Client: One tyrosine stands out in this site, the only aromatic side chain in a patch built mostly of leucines, alanines, polar residues and a few charges. It belongs to a NIPSNAP domain-containing protein from Pseudomonadota, and I have an antibody Fv, heavy plus light, posed against it. Here are the sequences.

Target: MIVEMRTYSLTPGSVSKWLRLYEEKGFPVHKEILGNLIGYFHTEIGDVNEVIHMWGYESFEDRQQRRAQLAKHADWQAFLADALPILQTQQIKILSCATFSPIR

Starting binder: VH: EVKLQQSGAELVKPGASVKLSCTASGFTITYFFIHWVKQRPGQGLEWIGRILPSRGNLKYDPKFQGKATITVDMYSNIAYLRLTSLTSEDTAVYYCGRFGRGVKKSLWGAGTTVTVSS VL: DIELTQSPSSVPVTLGESVSISCRSSTSLVEYFGIAEIYWFLQRPGQSPQLLIYYTLYRASGVSDRFSGSGSGTDFTLRISRVEAGDFGVYYCLQGSESPYTFGSGTKLEIK

Predicted structure:
């Protein structure tokens, strides 16, 4: 399994708005298509205008296929119309699991 | 009311430097991307660079490296564009703008005209 | 650097007509969330630019539904239906997918 970690910085004061919008419009289609949510977090102390989320995939090809399917989905596009104005930066890391990790 | 107020017109000699200001009202400049854009007389728009002050995210078009310097005074809520070694090629209107990521609407200053003449 | 070429460079239009403006990228733009970061601006005579469309597809806050954007890869389009007097000026596309950001060459919309 490979893990994708995505870190978004948001317009200040927008974390609650992002989470409500995502739960209502984004999460159902996002989970349906990607399938393996590891966790979805927001920063409590530190850079408080951030969300961090992680998804597991079988392979790089599996990730490519699932994300391509997501990108063309009408419900995802509708979510992006409301979400993109709140998003300032994104950082993406693709991770390999350590042998001792409980997630592998 | 949210607003970007730019400094007044500049008439300068070749070889000089100038520092243009862009004062934000109704929002805190620290937390938004601020862009600088050049427009020569009768010509199109040209992107100079941008800054997100809260994260130190500063980018320039390579064509303006060494020519332009973007800074922000977060205390006074002012963005600056410094232009050095001025030539006739620098004669233009210079806009500051809040647009792109993190906003649903653009906000622009009225522009500052810089005229470089001997 | 990514070059954006707009066509036509100028188009005369009668009030109430519809018009399409093209923005072509020198290379296929990097996509984020499956969408290229293309913006469309209108600059009216003697005024600062105004954002119309962001991320290729979405209207900016307060922009009339007469404006719509489309495209992918290298080809992007702004469509203006039922042109009004306030629509005349110069239209610019801007790509933010790769640094440095680059503006298109401009398309002047003028009264016929």
């Amino acid at each position: 399994m490979i893990v994708e970690m995505r870190t978004y910085s948001l317009t200040p004061g927008s974390v609650s708005k992002w989470l409500r919008l995502y739960e209502e419009k984004g999460f159902p289609v996002h989970k349906e298509i990607l399938g393996n949510l590891i966790g979805y977090f927001h920063t409590e102390i530190g850079d408080v205008n951030e969300v961090i989320h992680m998804w597991g995939y079988e392979s790089f090809e599996d990730r490519q296929q699932r994300r391509a399917q997501l990108a063309k989905h009408a419900d995802w596009q509708a979510f992006l119309a409301d979400a993109l104005p709140i998003l300032q930066t994104q950082q993406i890391k693709i991770l390999s699991c350590a042998t001792f990790s409980p997630i592998r | 009311e949210v607003k970007l107020q730019q400094s007044g017109a500049e008439l300068v000699k070749p070889g000089a430097s100038v520092k243009l200001s862009c004062t934000a009202s109704g929002f805190t400049i620290t937390y938004f991307f601020i862009h600088w854009v050049k427009q020569r007389p009768g010509q199109g728009l040209e992107w100079i660079g941008r800054i997100l002050p809260s994260r130190g995210n500063l980018k320039y078009d390579p064509k303006f490296q060494g020519k332009a310097t973007i800074t922000v005074d977060m205390y006074s809520n002012i963005a600056y564009l410094r232009l050095t070694s001025l030539t006739s090629e620098d004669t233009a209107v210079y806009y500051c703008g809040r647009f792109g990521r993190g906003v649903k609407k653009s906000l622009w200053g009225a522009g500052t005209t810089v005229t470089v003449s001997s | 650097d990514i070059e954006l070429t707009q066509s036509p460079s100028s188009v005369p239009v009668t009030l109430g007509e519809s018009v399409s403006i093209s923005c072509r990228s020198s290379t296929s733009l990097v996509e984020y969330f499956g969408i290229a970061e293309i913006y469309w601006f209108l600059q009216r005579p003697g005024q600062s630019p105004q954002l119309l469309i962001y991320y290729t597809l979405y209207r900016a806050s307060g922009v009339s539904d007469r404006f719509s954007g489309s495209g992918s890869g290298t080809d992007f389009t702004l469509r203006i239906s039922r042109v009004e007097a306030g629509d005349f000026g110069v239209y610019y596309c801007l790509q933010g997918s790769e640094s440095p950001y680059t503006f298109g060459s401009g398309t002047k919309l003028e009264i016929k």

What does the pose look like before anything changes?

Consultant: The tyrosine is the target's Y8, on a strand. Light F33 sits against it and reaches L80 and L84 on a helix, L87 in a loop and Q90 on a strand. Light Y54, Y55 and Y58 lie along the same helix and the loop after it. Heavy CDR-H3 runs beside that loop, while heavy R55 pairs with two acids, D47 and E50. Numbering simply counts along each chain. Every pose here, and every gain, loss or tie, is a computed estimate and not a measurement.

Client: Start with CDR-H3. Heavy G102 makes backbone hydrogen bonds to the target's T11 and L87, and light L57, in CDR-L2, has no lasting contact. Is binding lost with heavy G102D + light L57P?

Consultant: Yes, a large decline is predicted, and the starting design stays the incumbent. The model can't place this mutant reliably, so there are no new contacts to read. A likely factor is that D102 puts a charged side chain where glycine had none, though L57P may share the blame.

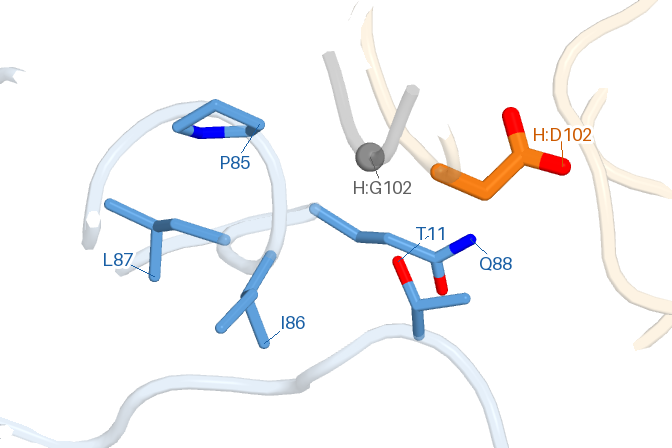
Heavy G102D, laid onto the earlier design's pose, near the target's T11, P85, I86, L87 and Q88, with the old side chain gray, the new one orange and target residues blue. The close-ups each come from a single predicted structure, whose polar contacts are dashed; the description keeps to bonds found in a majority of the models.

Client: Now the light chain's greasy centre, in CDR-L1. F33 touches Y8, L80, L84, L87 and Q90, and I35 just grazes L80 and L84. Would the light F33Y + I35Y mutant bind better or worse than the incumbent?

Consultant: Much worse, by prediction, so the incumbent stands. No trustworthy pose comes out. Both swaps bring a polar hydroxyl towards leucines, which probably suits them poorly, but the pair can't say which one matters more.

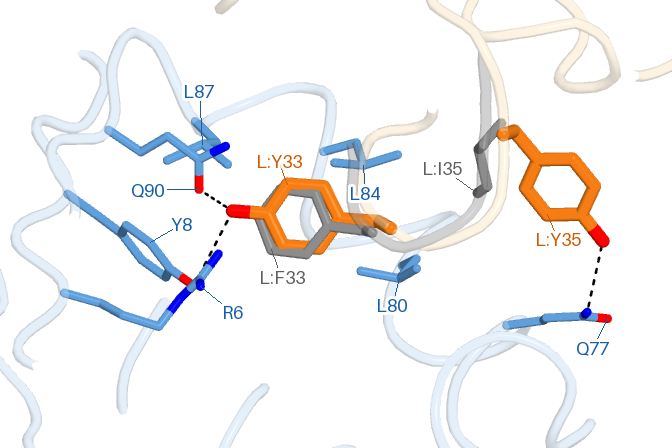
Light F33Y and I35Y near the target's R6, Y8, Q77, L80, L84, L87 and Q90.

Client: Back to CDR-H3. Heavy R101 lies against the target's Q88, and G102 holds its backbone bonds to T11 and L87. Does heavy R101N + G102L disrupt the association?

Consultant: Yes, it is predicted to be badly disrupted, and the incumbent is unchanged. The mutant's placement is too uncertain to give contacts. L102 is uncharged, unlike D102, so if this position is the cause, added bulk is a simpler explanation than charge. R101N also shortens its side chain and removes a positive charge.

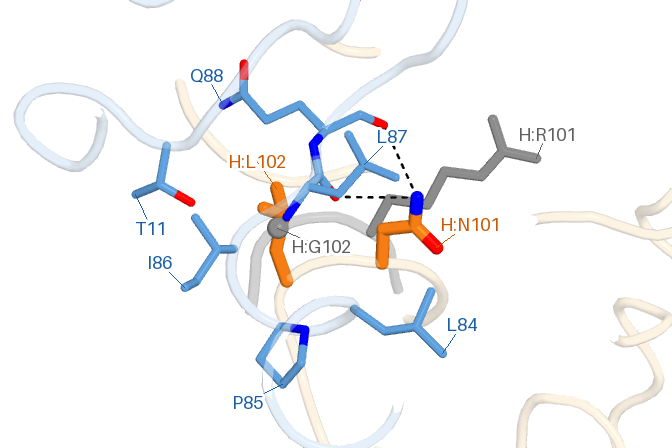
Heavy R101N and G102L near the target's T11, L84, P85, I86, L87 and Q88.

Client: Light Y32, next to F33 in CDR-L1, only grazes Q90. Would light Y32F + F33L help or hurt the interaction?

Consultant: Neither, really; the prediction is about level, and the incumbent is kept. F32 now rests on L84, L87 and Q90, while L33 keeps Y8, L80 and L87. The likely reason is that one nonpolar side chain covers what the other gives up. On the heavy chain, F32 loses its contact with T11, and G102 its backbone bond there.

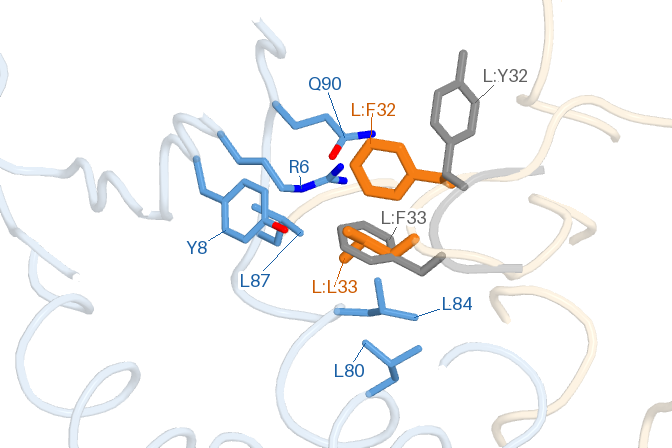
Light Y32F and F33L near the target's R6, Y8, L80, L84, L87 and Q90.

Client: Heavy R55, in CDR-H2, forms salt bridges with the target's D47 and E50. Light I35 still grazes L80 and L84. Is binding lost with heavy R55Y + light I35Y?

Consultant: Yes, a steep loss is expected, and the incumbent stays. Again the pose can't be trusted. Tyrosine has no positive charge to offer two acids, which may well count, but I35Y was also part of an earlier failure, so the blame stays divided.

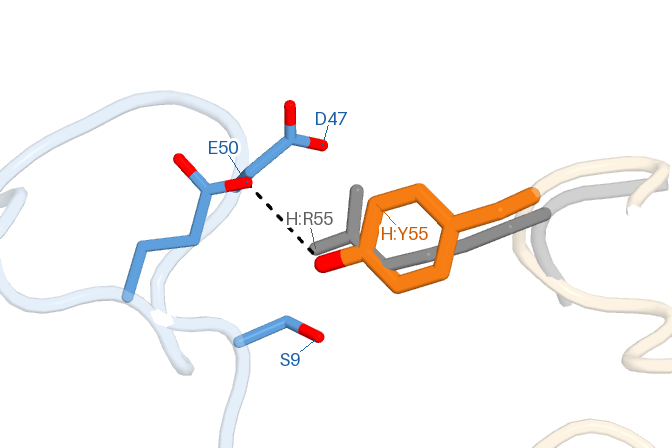
Heavy R55Y near the target's S9, D47 and E50.

Client: Light Y54, a framework residue, rests on the target's P85 in the loop. With heavy G102 still making its two backbone bonds, would heavy G102Y + light Y54F do better or worse than the incumbent?

Consultant: Far worse, as modelled; the incumbent holds its place. Contacts can't be read from so doubtful a pose. Y102 is another large side chain in place of glycine, and size is the plausible problem. Y54F is a much smaller change, but this mutant doesn't test it alone.

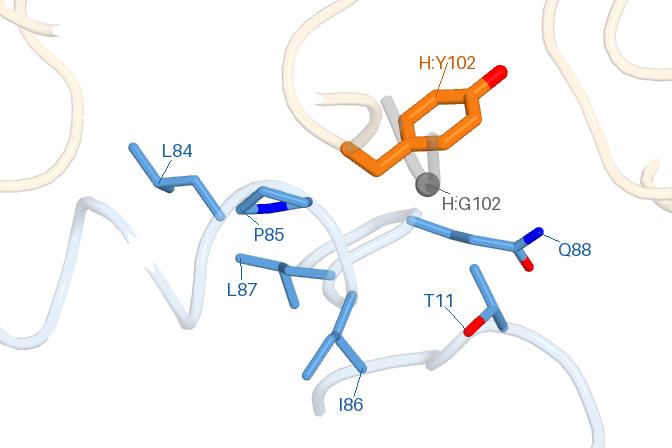
Heavy G102Y near the target's T11, L84, P85, I86, L87 and Q88.

Client: In CDR-L2, light Y55 sits on the target's L84, and Y58 on A81 and L84. Does light Y55F + Y58K disrupt the association?

Consultant: Yes, severely, according to the prediction, and the incumbent doesn't change. The model offers no dependable placement. K58 would set a charged side chain against alanine and leucine, a poor match in polarity. What Y55F contributes is hidden.

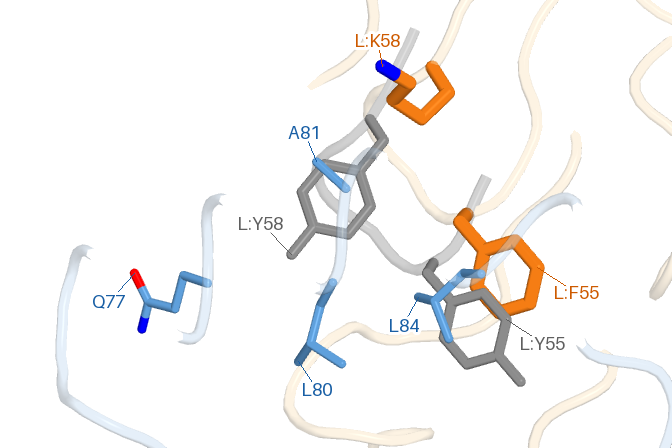
Light Y55F and Y58K near the target's Q77, L80, A81 and L84.

Client: Heavy F32, in CDR-H1, lies against the target's T11, the residue that also bonds to G102's backbone. Would heavy F32Y + G102N help or hurt?

Consultant: Hurt, and by a large predicted margin, so the incumbent remains. There is no reliable pose to examine. N102 is smaller than Y102 and uncharged, yet it still adds a side chain where there was none, which may be enough. F32Y can't be cleared or blamed.

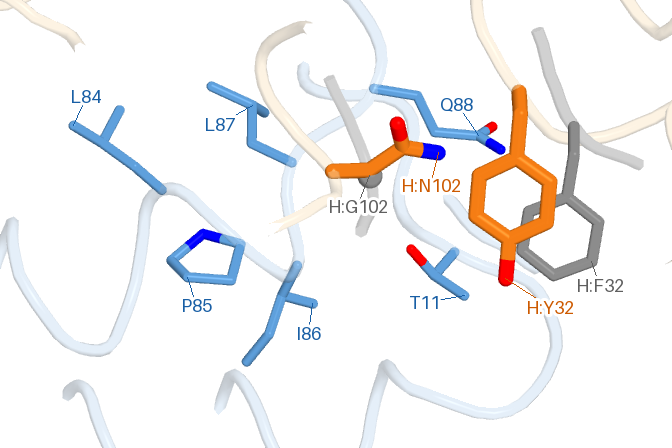
Heavy F32Y and G102N near the target's T11, L84, P85, I86, L87 and Q88.

Client: Heavy F33, in CDR-H1, covers Q88 and T89 on a target strand, and L52, in CDR-H2, grazes the same two. Is binding lost with heavy F33L + L52M?

Consultant: Yes, a clear decline is predicted, and the incumbent stays. This time there is a pose. L33 makes no lasting contact, M52 rests on Q88, and R55 loses its salt bridges to both D47 and E50. Losing those charge pairs is a reasonable explanation, though the two swaps can't be separated.

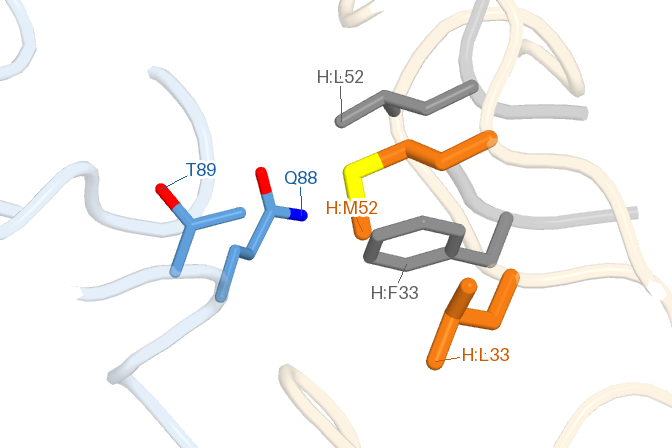
Heavy F33L and L52M near the target's Q88 and T89.

Client: Heavy R101 touches Q88. Heavy K104, also in CDR-H3, lies on P85 with the target's like-charged K17 nearby. Would the heavy R101Y + K104R mutant bind better or worse?

Consultant: Much worse, by prediction, and the incumbent is retained. The pose is too unsure to supply contacts. K104R keeps its positive charge while R101Y gives one up, as R101N did, so the loss at 101 is one possible cause. Nothing here proves it.

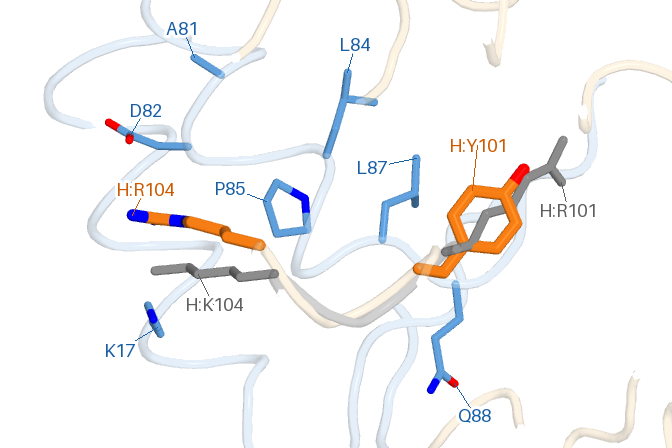
Heavy R101Y and K104R near the target's K17, A81, D82, L84, P85, L87 and Q88.

Client: On the light chain, Y32 grazes Q90, and Y58 sits on A81 and L84. Does light Y32G + Y58F disrupt the association?

Consultant: No, association is predicted to improve, and this mutant becomes the incumbent. G32 makes a backbone hydrogen bond to the target's R6, and F58 lies on Q77, L80 and A81. Elsewhere, heavy K104 gains a salt bridge with D82, while R55 loses the one with D47. Phenylalanine's lack of a hydroxyl probably suits this largely nonpolar stretch of helix, but the gain belongs to the pair.

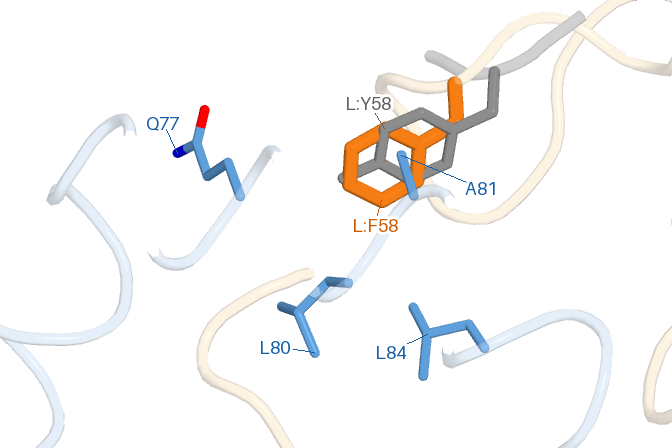
Light Y58F near the target's Q77, L80, A81 and L84.

Client: On that new incumbent, heavy G102 still bonds through its backbone to T11 and L87, and light G34, in CDR-L1, grazes A71 on a helix. Would heavy G102N + light G34N help or hurt?

Consultant: Hurt, plainly though not drastically, in the prediction; the incumbent stays. N102 keeps the backbone bond to L87 and touches Q88, but the one to T11 is gone, and neighbouring V103 loses its backbone bond to P85. N34 gains R67, and heavy R55 a hydrogen bond to S9. The lost backbone bonds probably outweigh these polar gains.

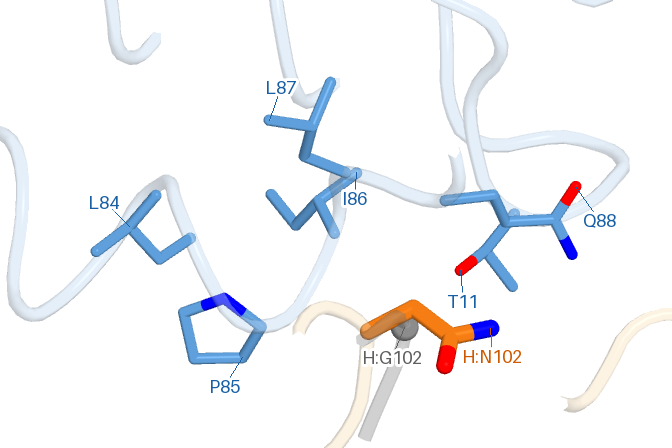
Heavy G102N near the target's T11, L84, P85, I86, L87 and Q88.

Client: Light G34 grazes A71, and light L57 grazes Q77. Is binding lost with light G34R + L57N?

Consultant: Yes, heavily, as computed, and the incumbent is unchanged. Neither R34 nor N57 finds a lasting contact. R34 brings a positive charge to a position where N34 met the target's R67, so repulsion is possible. The contacts alone don't explain so large a drop.

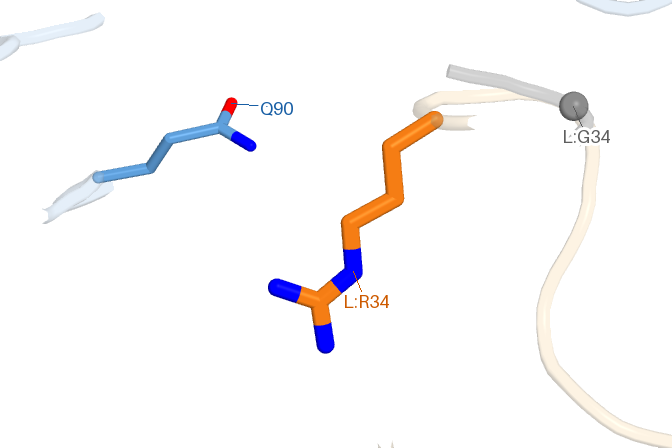
Light G34R near the target's Q90, with the old binder laid onto the new pose.

Client: In the incumbent, light Y54 touches P85 and its side chain hydrogen-bonds to the backbone of A81. F58 covers Q77, L80 and A81. Would the light Y54F + F58W mutant be better or worse?

Consultant: Neither; it is predicted to come out about even, so the incumbent stays. F54 keeps P85 but gives up the bond to A81, and W58 lies on L80, A81 and L84. Heavy R55 regains its salt bridge with D47 as K104 loses its own with D82. Gains and losses seem to offset each other, and position 58 evidently has room for a larger aromatic in this setting.

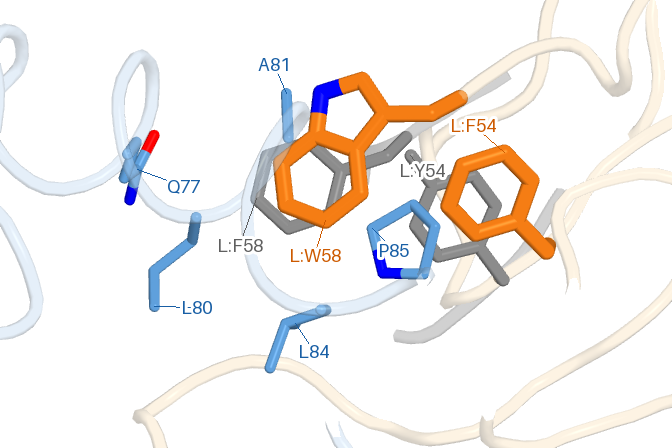
Light Y54F and F58W near the target's Q77, L80, A81, L84 and P85.

Client: Heavy Y31, in CDR-H1, touches P12 and makes a backbone hydrogen bond to Q88, which R101 also touches. Does heavy Y31D + R101K disrupt the association?

Consultant: No, it is predicted to be strengthened, and this mutant is the new incumbent. D31 keeps both of Y31's contacts and K101 stays on Q88. Around them, L52 now rests on Q88 and R55 hydrogen-bonds to S9. K101 preserves the positive charge, but the contacts give no clear reason for the gain, or for which swap brings it.

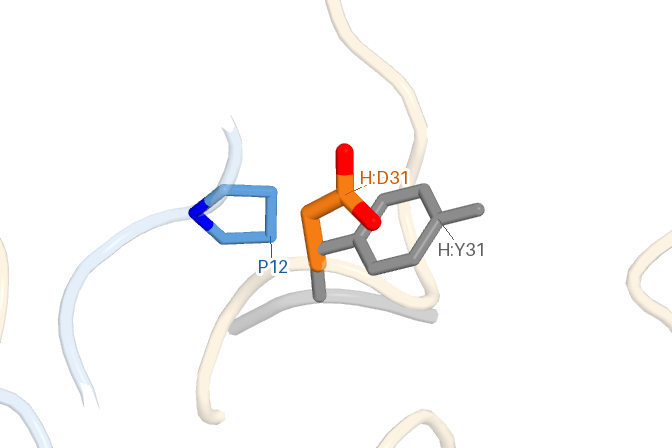
Heavy Y31D near the target's P12.

Client: Light G32 now only grazes R6, R67 and Q90, while Y55 sits on L84. Would light G32L + Y55K help or hurt?

Consultant: Hurt, with a large predicted loss; the incumbent stands. No pose is firm enough to interpret. K55 would point a charge at a leucine, much as K58 would have done nearby, and that mismatch is a fair suspect. L32 may add to it.

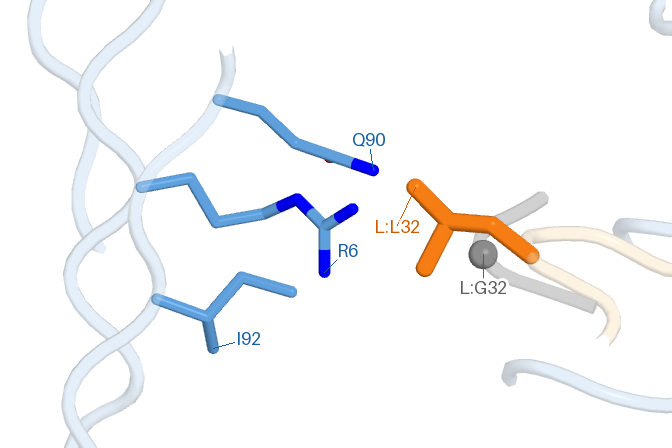
Light G32L, laid onto the earlier design's pose, near the target's R6, Q90 and I92.

Client: Heavy D31 touches P12 and bonds through its backbone to Q88, and G102 keeps its backbone bonds to T11 and L87. Is binding lost with heavy D31F + G102H?

Consultant: Yes, a large drop is predicted, and the incumbent is kept. The model again fails to settle the complex. H102 is one more side chain in glycine's place, consistent with a need for smallness there, while D31F remains untested by itself.

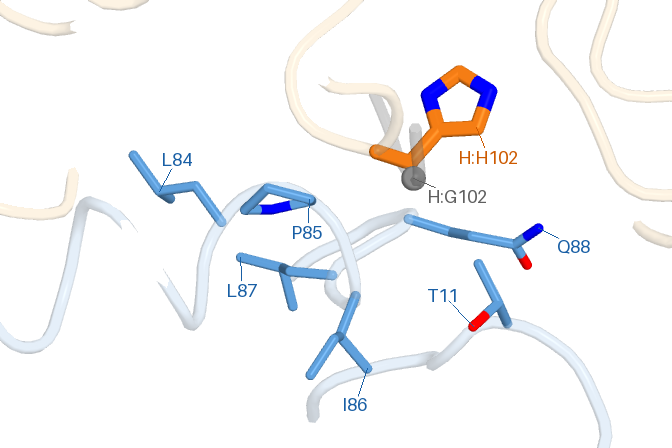
Heavy G102H near the target's T11, L84, P85, I86, L87 and Q88.

Client: So which design finishes on top?

Consultant: The one carrying light Y32G + Y58F and heavy Y31D + R101K. It is predicted to bind far better than the starting design, and its modelled interface is a confident one.

Final binder: VH: EVKLQQSGAELVKPGASVKLSCTASGFTITDFFIHWVKQRPGQGLEWIGRILPSRGNLKYDPKFQGKATITVDMYSNIAYLRLTSLTSEDTAVYYCGRFGKGVKKSLWGAGTTVTVSS VL: DIELTQSPSSVPVTLGESVSISCRSSTSLVEGFGIAEIYWFLQRPGQSPQLLIYYTLFRASGVSDRFSGSGSGTDFTLRISRVEAGDFGVYYCLQGSESPYTFGSGTKLEIK

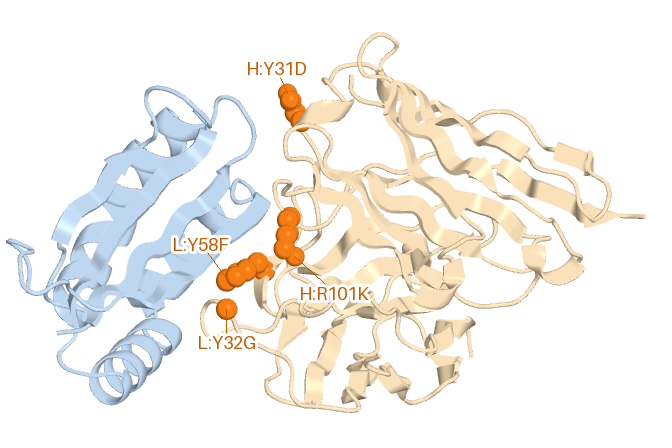
The whole final complex, target pale blue and binder pale orange, with the side chains that differ from the start as orange spheres.

Client: What does this target want from a binder?

Consultant: The predictions favor a nonpolar light-chain surface over Y8, L80, L84 and L87. F33 is its centre; leucine there holds level alongside Y32F, while tyrosine fails alongside I35Y. Position 58 wants an aromatic, with phenylalanine or tryptophan both serving well, and lysine appears only in a failure. Y55 is best left on L84, since both of its replacements sit in losing pairs. Y54 can probably become phenylalanine, as P85 is still covered.

Client: And the heavy chain?

Consultant: Keep G102. Aspartate, leucine, tyrosine, asparagine and histidine all lose there, always with a partner swap, but the pattern is consistent: its backbone bonds to T11 and L87 seem to need a residue without a side chain. At 101, keep a long positive side chain; lysine and arginine both work, while asparagine and tyrosine appear only in failures. K104 can reach D82, and whether arginine could replace it is unresolved. R55 suits the polar edge, where it finds D47, E50 or S9 depending on the pose. F32 and F33 are worth keeping against T11 and Q88, though their replacements were never tested alone. Position 31 accepts tyrosine or aspartate, both bonding to Q88 through the backbone.

Client: What should I avoid?

Consultant: Bulk at heavy 102, and lysine facing the helix's alanine and leucines. Be wary, too, of arginine at light 34 and tyrosine at light 35, with the caution that each came with a companion swap. Single swaps would be the way to settle those doubts.